Mutating a minibinder against an Actinomycetes Asp23/Gls24 family protein

The target is an Asp23/Gls24 family protein from Actinomycetes, possibly just one domain of it.

Target sequence: MPLPPPAERGATVIPDRVVARIATRVARTALARRAAPPRGGHPEAVAPPDASAATRGGTTRLHLAVDLPYPTDIPGVSLDIQRDVAERVTELTGLPVTEVTVTVRRLVPKAGFARGRVQ

Starting binder sequence: GVRILNAEPREADGREYATFEFEEDDGVYVLQISKIPGGPLLITLQPLKGSKNPNPDDLEKKLSKKQKKAIRKAAKKVKFSPELRKAIEDFLNQ

Backbone model:
């Protein structure tokens, strides 16, 4: 369902489930860009992200549950994904995002890689 | 009980963040806290070695009161920038 034009959103009703669906789509794009699965490998697929949103007082807090490939720069990738998601969700909804929490559900080893140290 | 294994500031891609590594009976976890200036508080919780994040939905509460108390105590022993210290307090006081 498309969002109404920004002027209409200034009258303020975007349900949390709609914000969450937007956040999920944005997170999927950000993950694909920043944490792409290894080429040619497949034994453990990275599951798509889940998102939730809680809007109070005209601002929203986001929670993302993600899988990340391993090895990767988890702190850097996480910060980039959080920034991307916050910026794009605000752009699409008009709601300031005051918090983005990422929970990494699991680390998925890249194909052909033995378990190593987590960074 | 909650045992803090490490607490320190770090930097990734030119951005500072606070890191807390802690152990609880069911695993080892890393909490990362940072703040975009003028923007959102950023929180990352991840499992470490041999651990699973047992319930992503419960993590909307982020941490238990016991975990937050341990994190607050550990944070007092570490030098964080004023910006990171504010971000840590904003998270802990939610």
């Amino acid at each position: 369902m498309p969002l109404p034009p920004p002027a209409e959103r200034g009258a303020t009703v975007i349900p949390d489930r709609v914000v969450a669906r937007i956040a999920t789509r944005v997170a999927r794009t950000a993950l694909a860009r920043r944490a792409a699965p290894p080429r040619g490998g497949h034994p453990e697929a990275v599951a798509p992200p889940d998102a939730s949103a809680a809007t109070r007082g005209g601002t929203t807090r986001l929670h993302l549950a993600v899988d990340l490939p391993y090895p990767t720069d988890i702190p850097g990738v996480s910060l980039d994904i959080q920034r991307d998601v916050a910026e794009r969700v605000t752009e699409l909804t008009g709601l300031p995002v005051t918090e983005v929490t990422v929970t990494v559900r699991r680390l998925v080893p890249k194909a052909g890689f033995a378990r190593g140290r987590v960074q | 009980g909650v045992r803090i294994l490490n607490a320190e500031p770090r930097e990734a891609d030119g951005r500072e963040y606070a890191t807390f590594e802690f152990e609880e009976d069911d695993g080892v976890y890393v909490l990362q806290i940072s703040k975009i200036p003028g923007g959102p508080l950023l929180i990352t919780l991840q499992p470490l070695k041999g651990s699973k994040n047992p319930n992503p939905d419960d993590l909307e509460k982020k941490l238990s009161k016991k975990q937050k108390k341990a994190i607050r105590k550990a944070a007092k022993k570490v030098k964080f920038s004023p910006e990171l210290r504010k971000a840590i307090e904003d998270f802990l006081n939610q």

All structures and effects on binding described here come from computation, not experiment.

The first trial makes two binder mutations, p.Ser34Arg and p.Leu45Ala. Ser34 only grazes the target's Leu79, while Leu45 forms backbone hydrogen bonds with the target's Val102 and Val104. Predicted affinity is lower, so the starting design remains the baseline. The binder docks differently: Arg34 forms a salt bridge with the target's Asp73, and Ala45 has no lasting contact. Losing that strand pairing probably outweighs the salt bridge, though either mutation could be responsible.

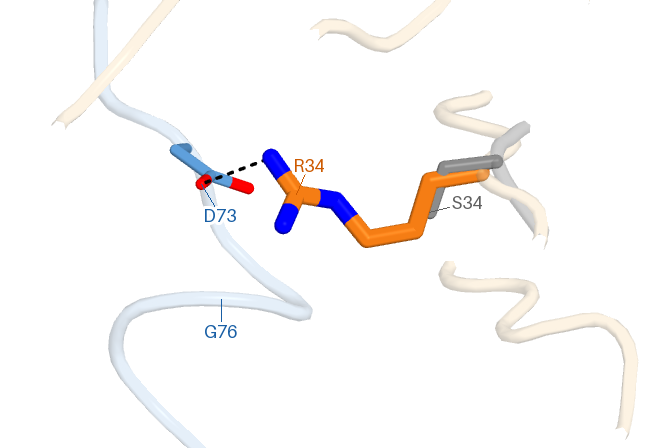
p.Ser34Arg near target Asp73 and Gly76, with the old binder laid onto the new pose and the old side chain gray, the new one orange and target residues blue. In every panel, a dashed line is a polar contact in that particular model; the description keeps to bonds found in a majority of the models.

Next come p.Leu41Ile and p.Leu48Ile. Leu41 pairs its backbone with the target's Thr98 and Val100 and rests against Glu99, whereas Leu48 has no steady contact. The variant scores below the baseline and is dropped. Ile41 keeps the hydrogen bonds but loses Glu99, and Ile48 stays clear of the target. The binder's Leu42 and Ile43 gain contacts, so the interface does not clearly explain the decline.

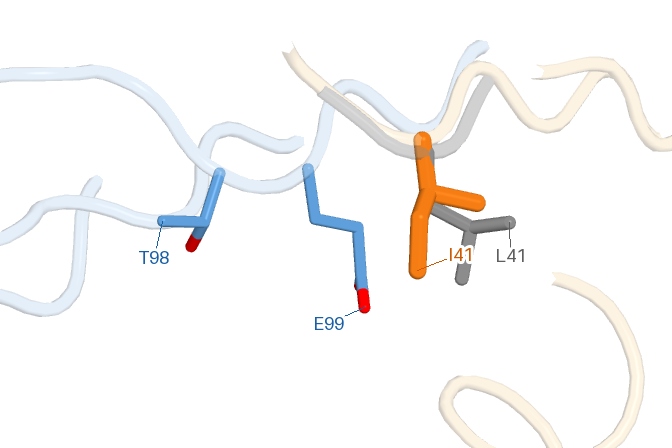
p.Leu41Ile beside target Thr98 and Glu99.

The third trial combines p.Asp13Asn and p.Lys49Pro. Asp13 lies in a loop near the target's similarly charged Asp80, and Lys49, in another loop, touches nothing consistently. The pair is predicted to improve binding and becomes the baseline. Asn13 hydrogen-bonds to the target's Asp80 and Gly76 backbone, and Pro49 nestles against the target's Tyr70 and Leu107, although the binder's Lys62 loses its salt bridge to the target's Glu99. Relieving repulsion and adding nonpolar contact are both plausible causes, and this trial cannot separate them.

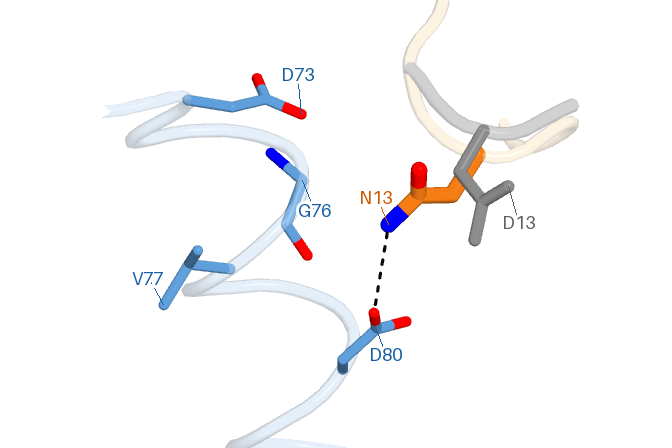
p.Asp13Asn with target Gly76, Val77 and Asp80.

With p.Ile36Leu, the mutated residue is one that leans on Arg83 in the target's helix. Predicted affinity is essentially unchanged, and the baseline stays. Leu36 meets the same arginine, and the binder's Gln94 gains a hydrogen bond to the target's Arg61. Either aliphatic shape seems to suit this spot.

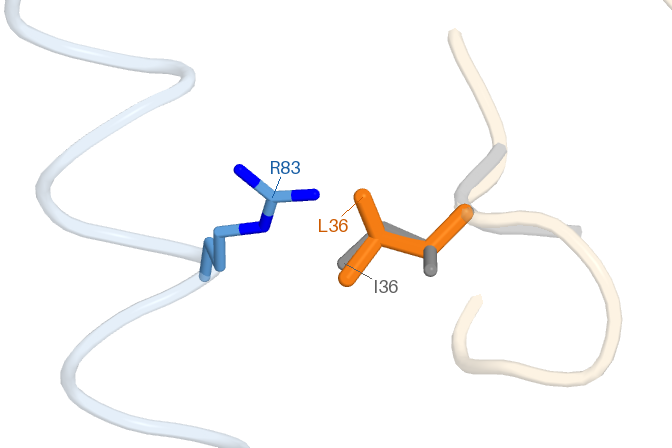
p.Ile36Leu beside target Arg83.

The mutation p.Gln32Leu replaces a strand residue lying against the target's Pro75. It scores level with the baseline and is not kept. Leu32 also covers Pro75, so extra hydrophobicity apparently adds little here.

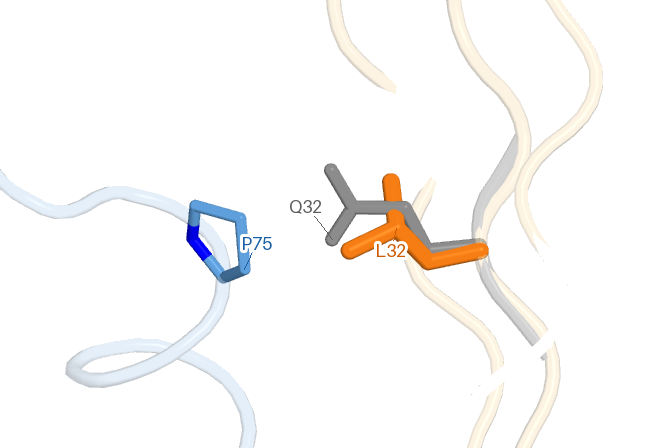
p.Gln32Leu beside target Pro75.

Then comes p.Ile43Phe, in the middle of the binder's pairing strand. Ile43 hydrogen-bonds through its backbone to the target's Gln82, Val100 and Val102, and touches Thr101. The mutation is predicted to destabilize the complex severely and is discarded. Phe43 retains those interactions and reaches the target's Glu99, which the binder's Leu41 no longer touches. The ring may crowd its neighbors, though the contacts alone hardly explain so large a penalty.

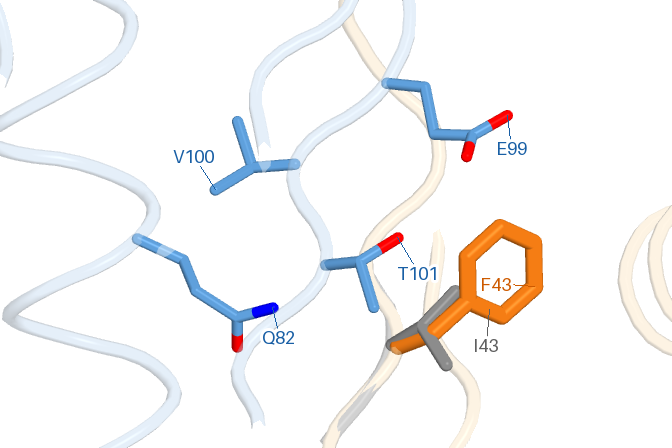
p.Ile43Phe with target Gln82, Glu99, Val100 and Thr101.

At the binder's C-terminus, p.Gln94Arg replaces a hydrogen-bond partner of the target's Glu99. The computed effect is neutral, leaving the baseline in place. Arg94 forms a salt bridge with Glu99 but also approaches the target's Arg61, so attraction and repulsion may cancel.

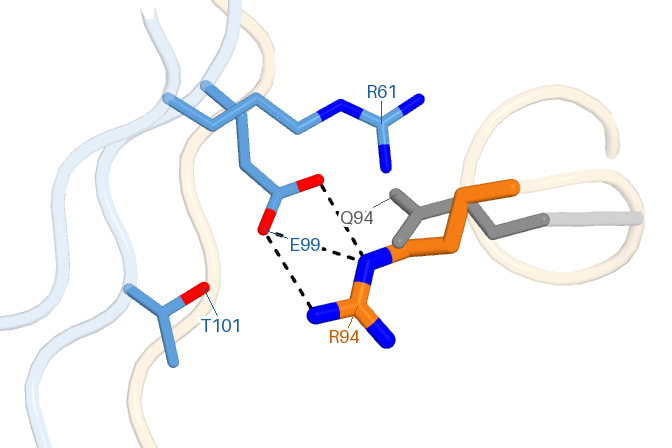
p.Gln94Arg with target Arg61, Glu99 and Thr101.

The eighth trial is p.Pro40Met, at the start of the pairing strand, where the proline sits against the target's Val97, Thr98 and Glu99. Predicted affinity is much lower, and Pro40 stays. Met40 keeps the first two contacts but trades Glu99 for the target's Ala86. A long, flexible side chain probably lacks the compact fit and backbone restraint of proline.

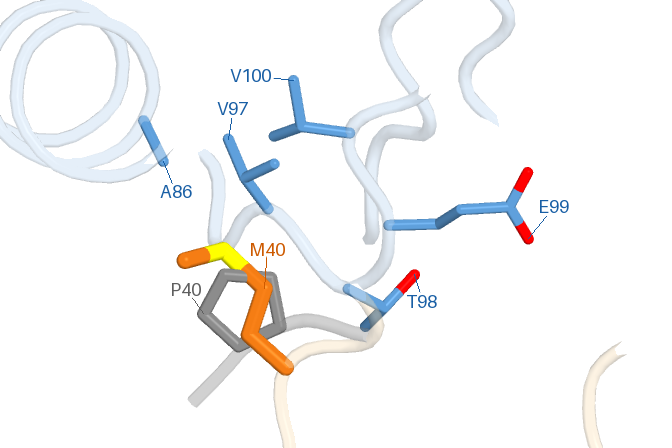
p.Pro40Met with target Ala86, Val97, Thr98 and Glu99.

Position 43 is revisited with p.Ile43Val, shortening the side chain that touches the target's Thr101. Predicted binding holds steady, and the baseline is retained. Val43 preserves that contact and the backbone hydrogen bonds. Taken with the phenylalanine result, this suggests room for a modest β-branched residue but not a bulky ring.

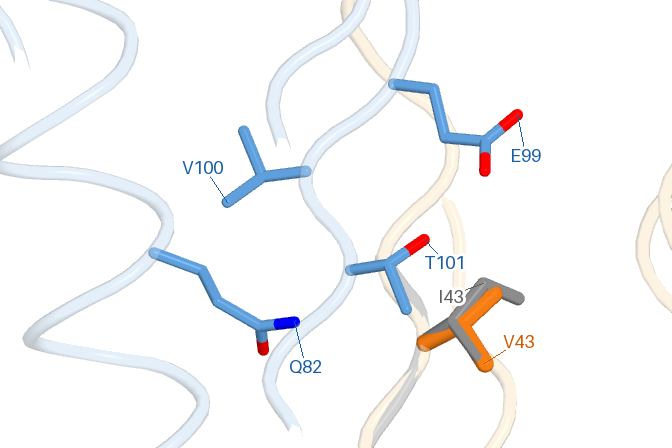
p.Ile43Val with target Gln82, Val100 and Thr101.

The next trial joins p.Gln32Ile and p.Leu41Pro. Gln32 contacts the target's Pro75, and Leu41 pairs with the target's Thr98 and Val100. The combination is computed to be highly unfavorable and is dropped. No reliable docking arrangement emerges, so new contacts cannot be read. Proline lacks the backbone NH used in strand pairing, making it the likelier cause, but Ile32 is not tested alone.

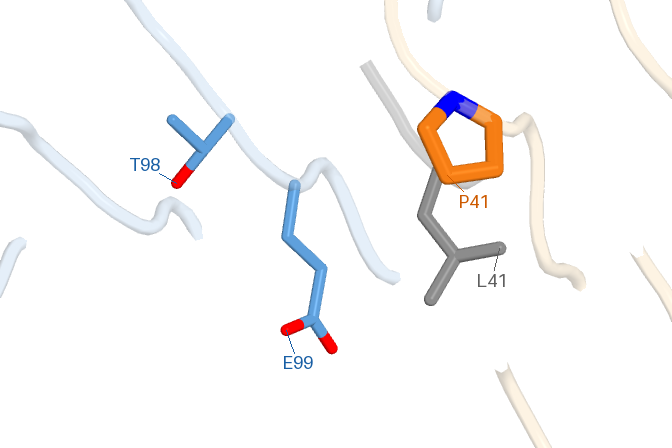
p.Leu41Pro near target Thr98 and Glu99.

In the binder's helix, p.Glu60Asp shortens a residue that touches the target's His63. It scores about the same as the baseline and is not adopted. Asp60 hydrogen-bonds to that histidine, a peripheral interaction that seems to be worth little.

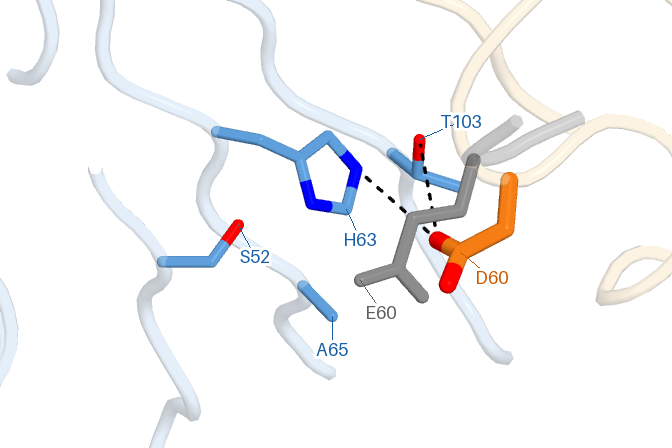
p.Glu60Asp with target Ser52, His63 and Thr103.

The same helix then receives p.Leu59Ser and p.Glu60Leu, where the original residues contact the target's Thr103 and His63, respectively. Predicted affinity hardly moves, so the baseline stands. Ser59 has no persistent contact and Leu60 only brushes Thr103, suggesting that this part of the helix contributes little.

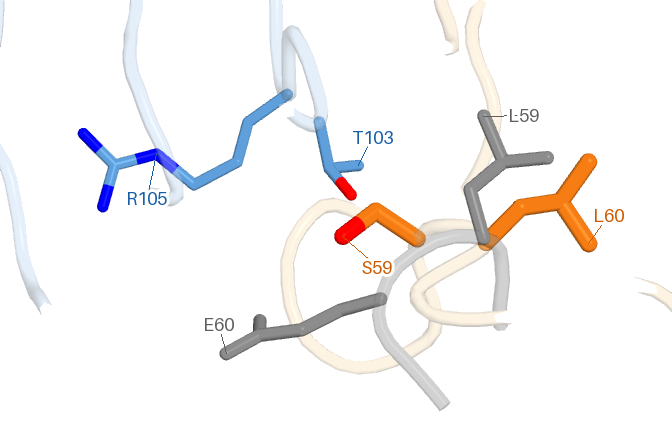
p.Leu59Ser and p.Glu60Leu near target Thr103 and Arg105, with the old binder laid onto the new pose.

Back on the pairing strand, p.Gln46Tyr changes a residue that meets the target's Ile74 and Val104. This is predicted to stabilize the complex, and it joins Asn13 and Pro49 in the baseline. Tyr46 touches the same two residues, and its ring probably covers their hydrophobic surface better. The binder's Gln32 and Thr44 also gain hydrogen bonds to the target's Ser78, and Gln32 bonds to the Pro75 backbone, suggesting a snugger fit against the helix.

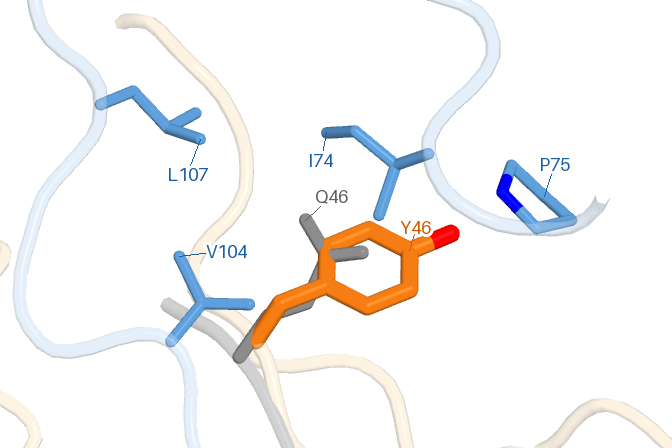
p.Gln46Tyr with target Ile74, Pro75, Val104 and Leu107.

Next door, p.Leu45Val alters a residue whose backbone pairs with the target's Val102 and Val104. The computed effect is negligible, and leucine is kept. Val45 makes the same bonds, as expected for an interaction carried by the main chain.

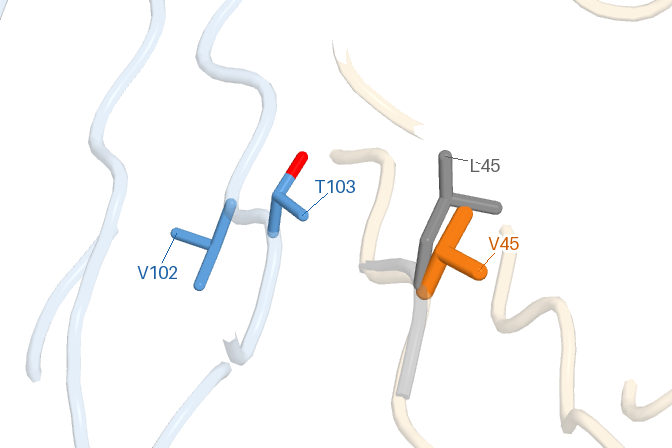
p.Leu45Val beside target Val102 and Thr103.

Another trial at that backbone-paired position is p.Leu45Met. It scores on a par with the baseline, which is unchanged. The pairing survives, while the binder's Gln32 and Thr44 lose their hydrogen bonds to the target's Ser78. Those bonds therefore seem dispensable, and may not be the main reason for tyrosine's predicted benefit.

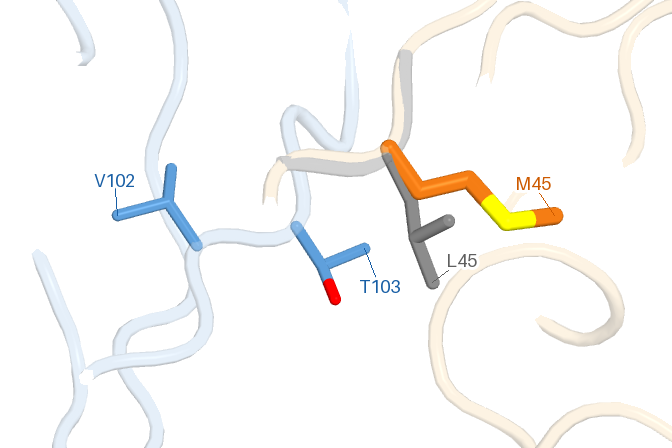
p.Leu45Met beside target Val102 and Thr103.

The mutations p.Pro40Asn and p.Leu59Ile come together. Pro40 contacts the target's Val97, Thr98 and Glu99, while Leu59 now only skims the target's Thr103. They are predicted to impair binding greatly and are discarded. Asn40 hydrogen-bonds to the Val97 backbone and touches Thr98 but loses Glu99, while Ile59 settles against Thr103. Given the methionine result and the tolerance of serine at 59, losing proline is the likely cause, though it is not isolated here.

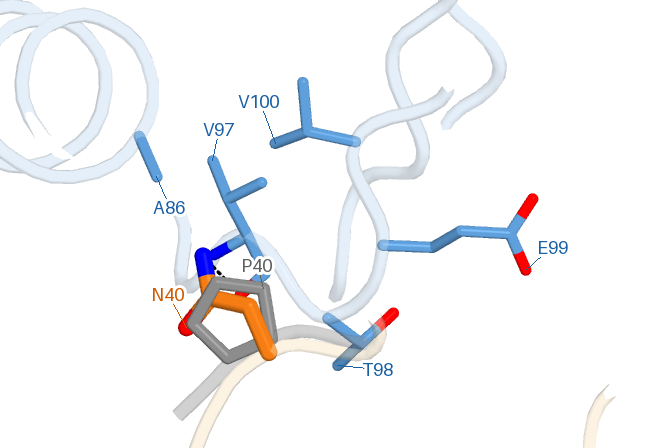
p.Pro40Asn with target Val97, Thr98 and Glu99.

Another trial pairs p.Leu41Trp with p.Tyr46Asp. Leu41 bonds to the target's Thr98 and Val100 and touches Glu99, and Tyr46 covers the target's Ile74 and Val104. The variant scores far below the baseline and is set aside. Its placement on the target is too uncertain to interpret. Tryptophan may crowd the strand, and aspartate would put a charge against hydrophobic residues, so either could contribute.

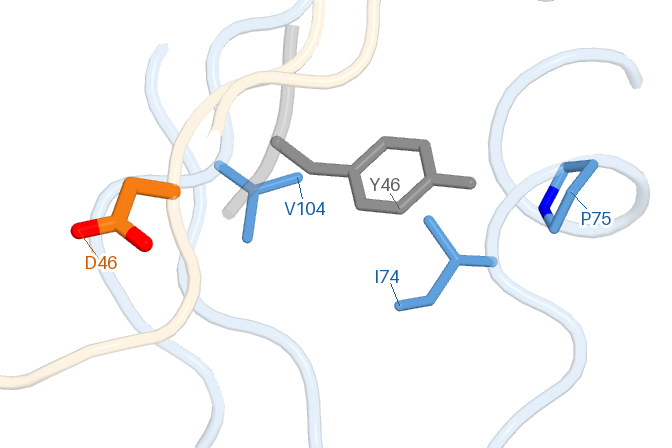
p.Tyr46Asp near target Ile74, Pro75 and Val104, with the variant laid onto the earlier design's pose.

With p.Pro56Arg and p.Glu60Ala, the mutations affect a loop residue resting on the target's Arg105 and a helix residue just within reach of the target's Thr103. Predicted affinity is about the same, and neither is kept. Arg56 and Ala60 make only glancing contact with those partners, again suggesting a permissive edge.

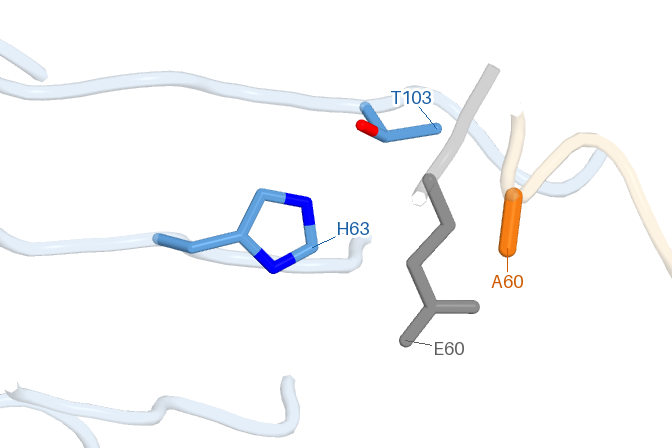
p.Glu60Ala near target His63 and Thr103.

The best design overall carries p.Asp13Asn, p.Gln46Tyr and p.Lys49Pro. Its predicted binding is far better than the starting design's, and its interface is modelled with confidence.

Final binder sequence: GVRILNAEPREANGREYATFEFEEDDGVYVLQISKIPGGPLLITLYPLPGSKNPNPDDLEKKLSKKQKKAIRKAAKKVKFSPELRKAIEDFLNQ

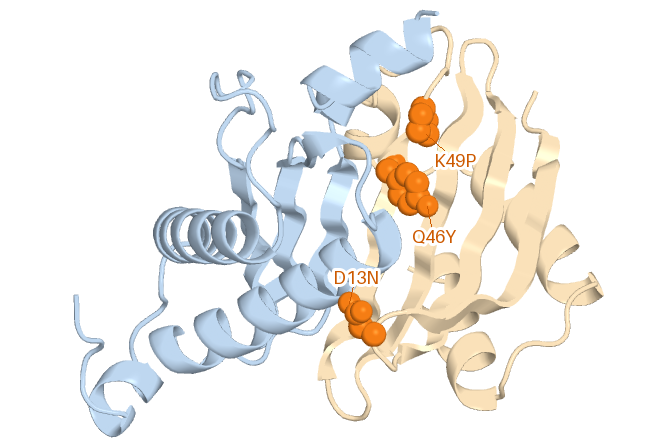
The whole final complex, with the target pale blue, the binder pale orange and side chains that differ from the start as orange spheres.

For this target, the predictions favor a binder strand that pairs through positions 41, 43 and 45 with the target's Thr98 to Val104. They favor proline at binder position 40, leucine at 41, isoleucine or valine at 43, and a medium-sized hydrophobic residue at 45. Tyrosine at 46 suits the target's Ile74 and Val104. Neutral asparagine at 13, facing the target's Asp80, and proline at 49, against the target's Tyr70 and Leu107, are favored as a pair. The tested changes at binder positions 32, 36, 56, 59, 60 and 94 offer no predicted gain. The predictions argue most clearly against replacing Pro40 or putting a bulky ring at 43. With less certainty, since these mutations come in pairs, they also discourage proline, tryptophan or isoleucine at 41, alanine at 45, and a negative charge at 13 or 46.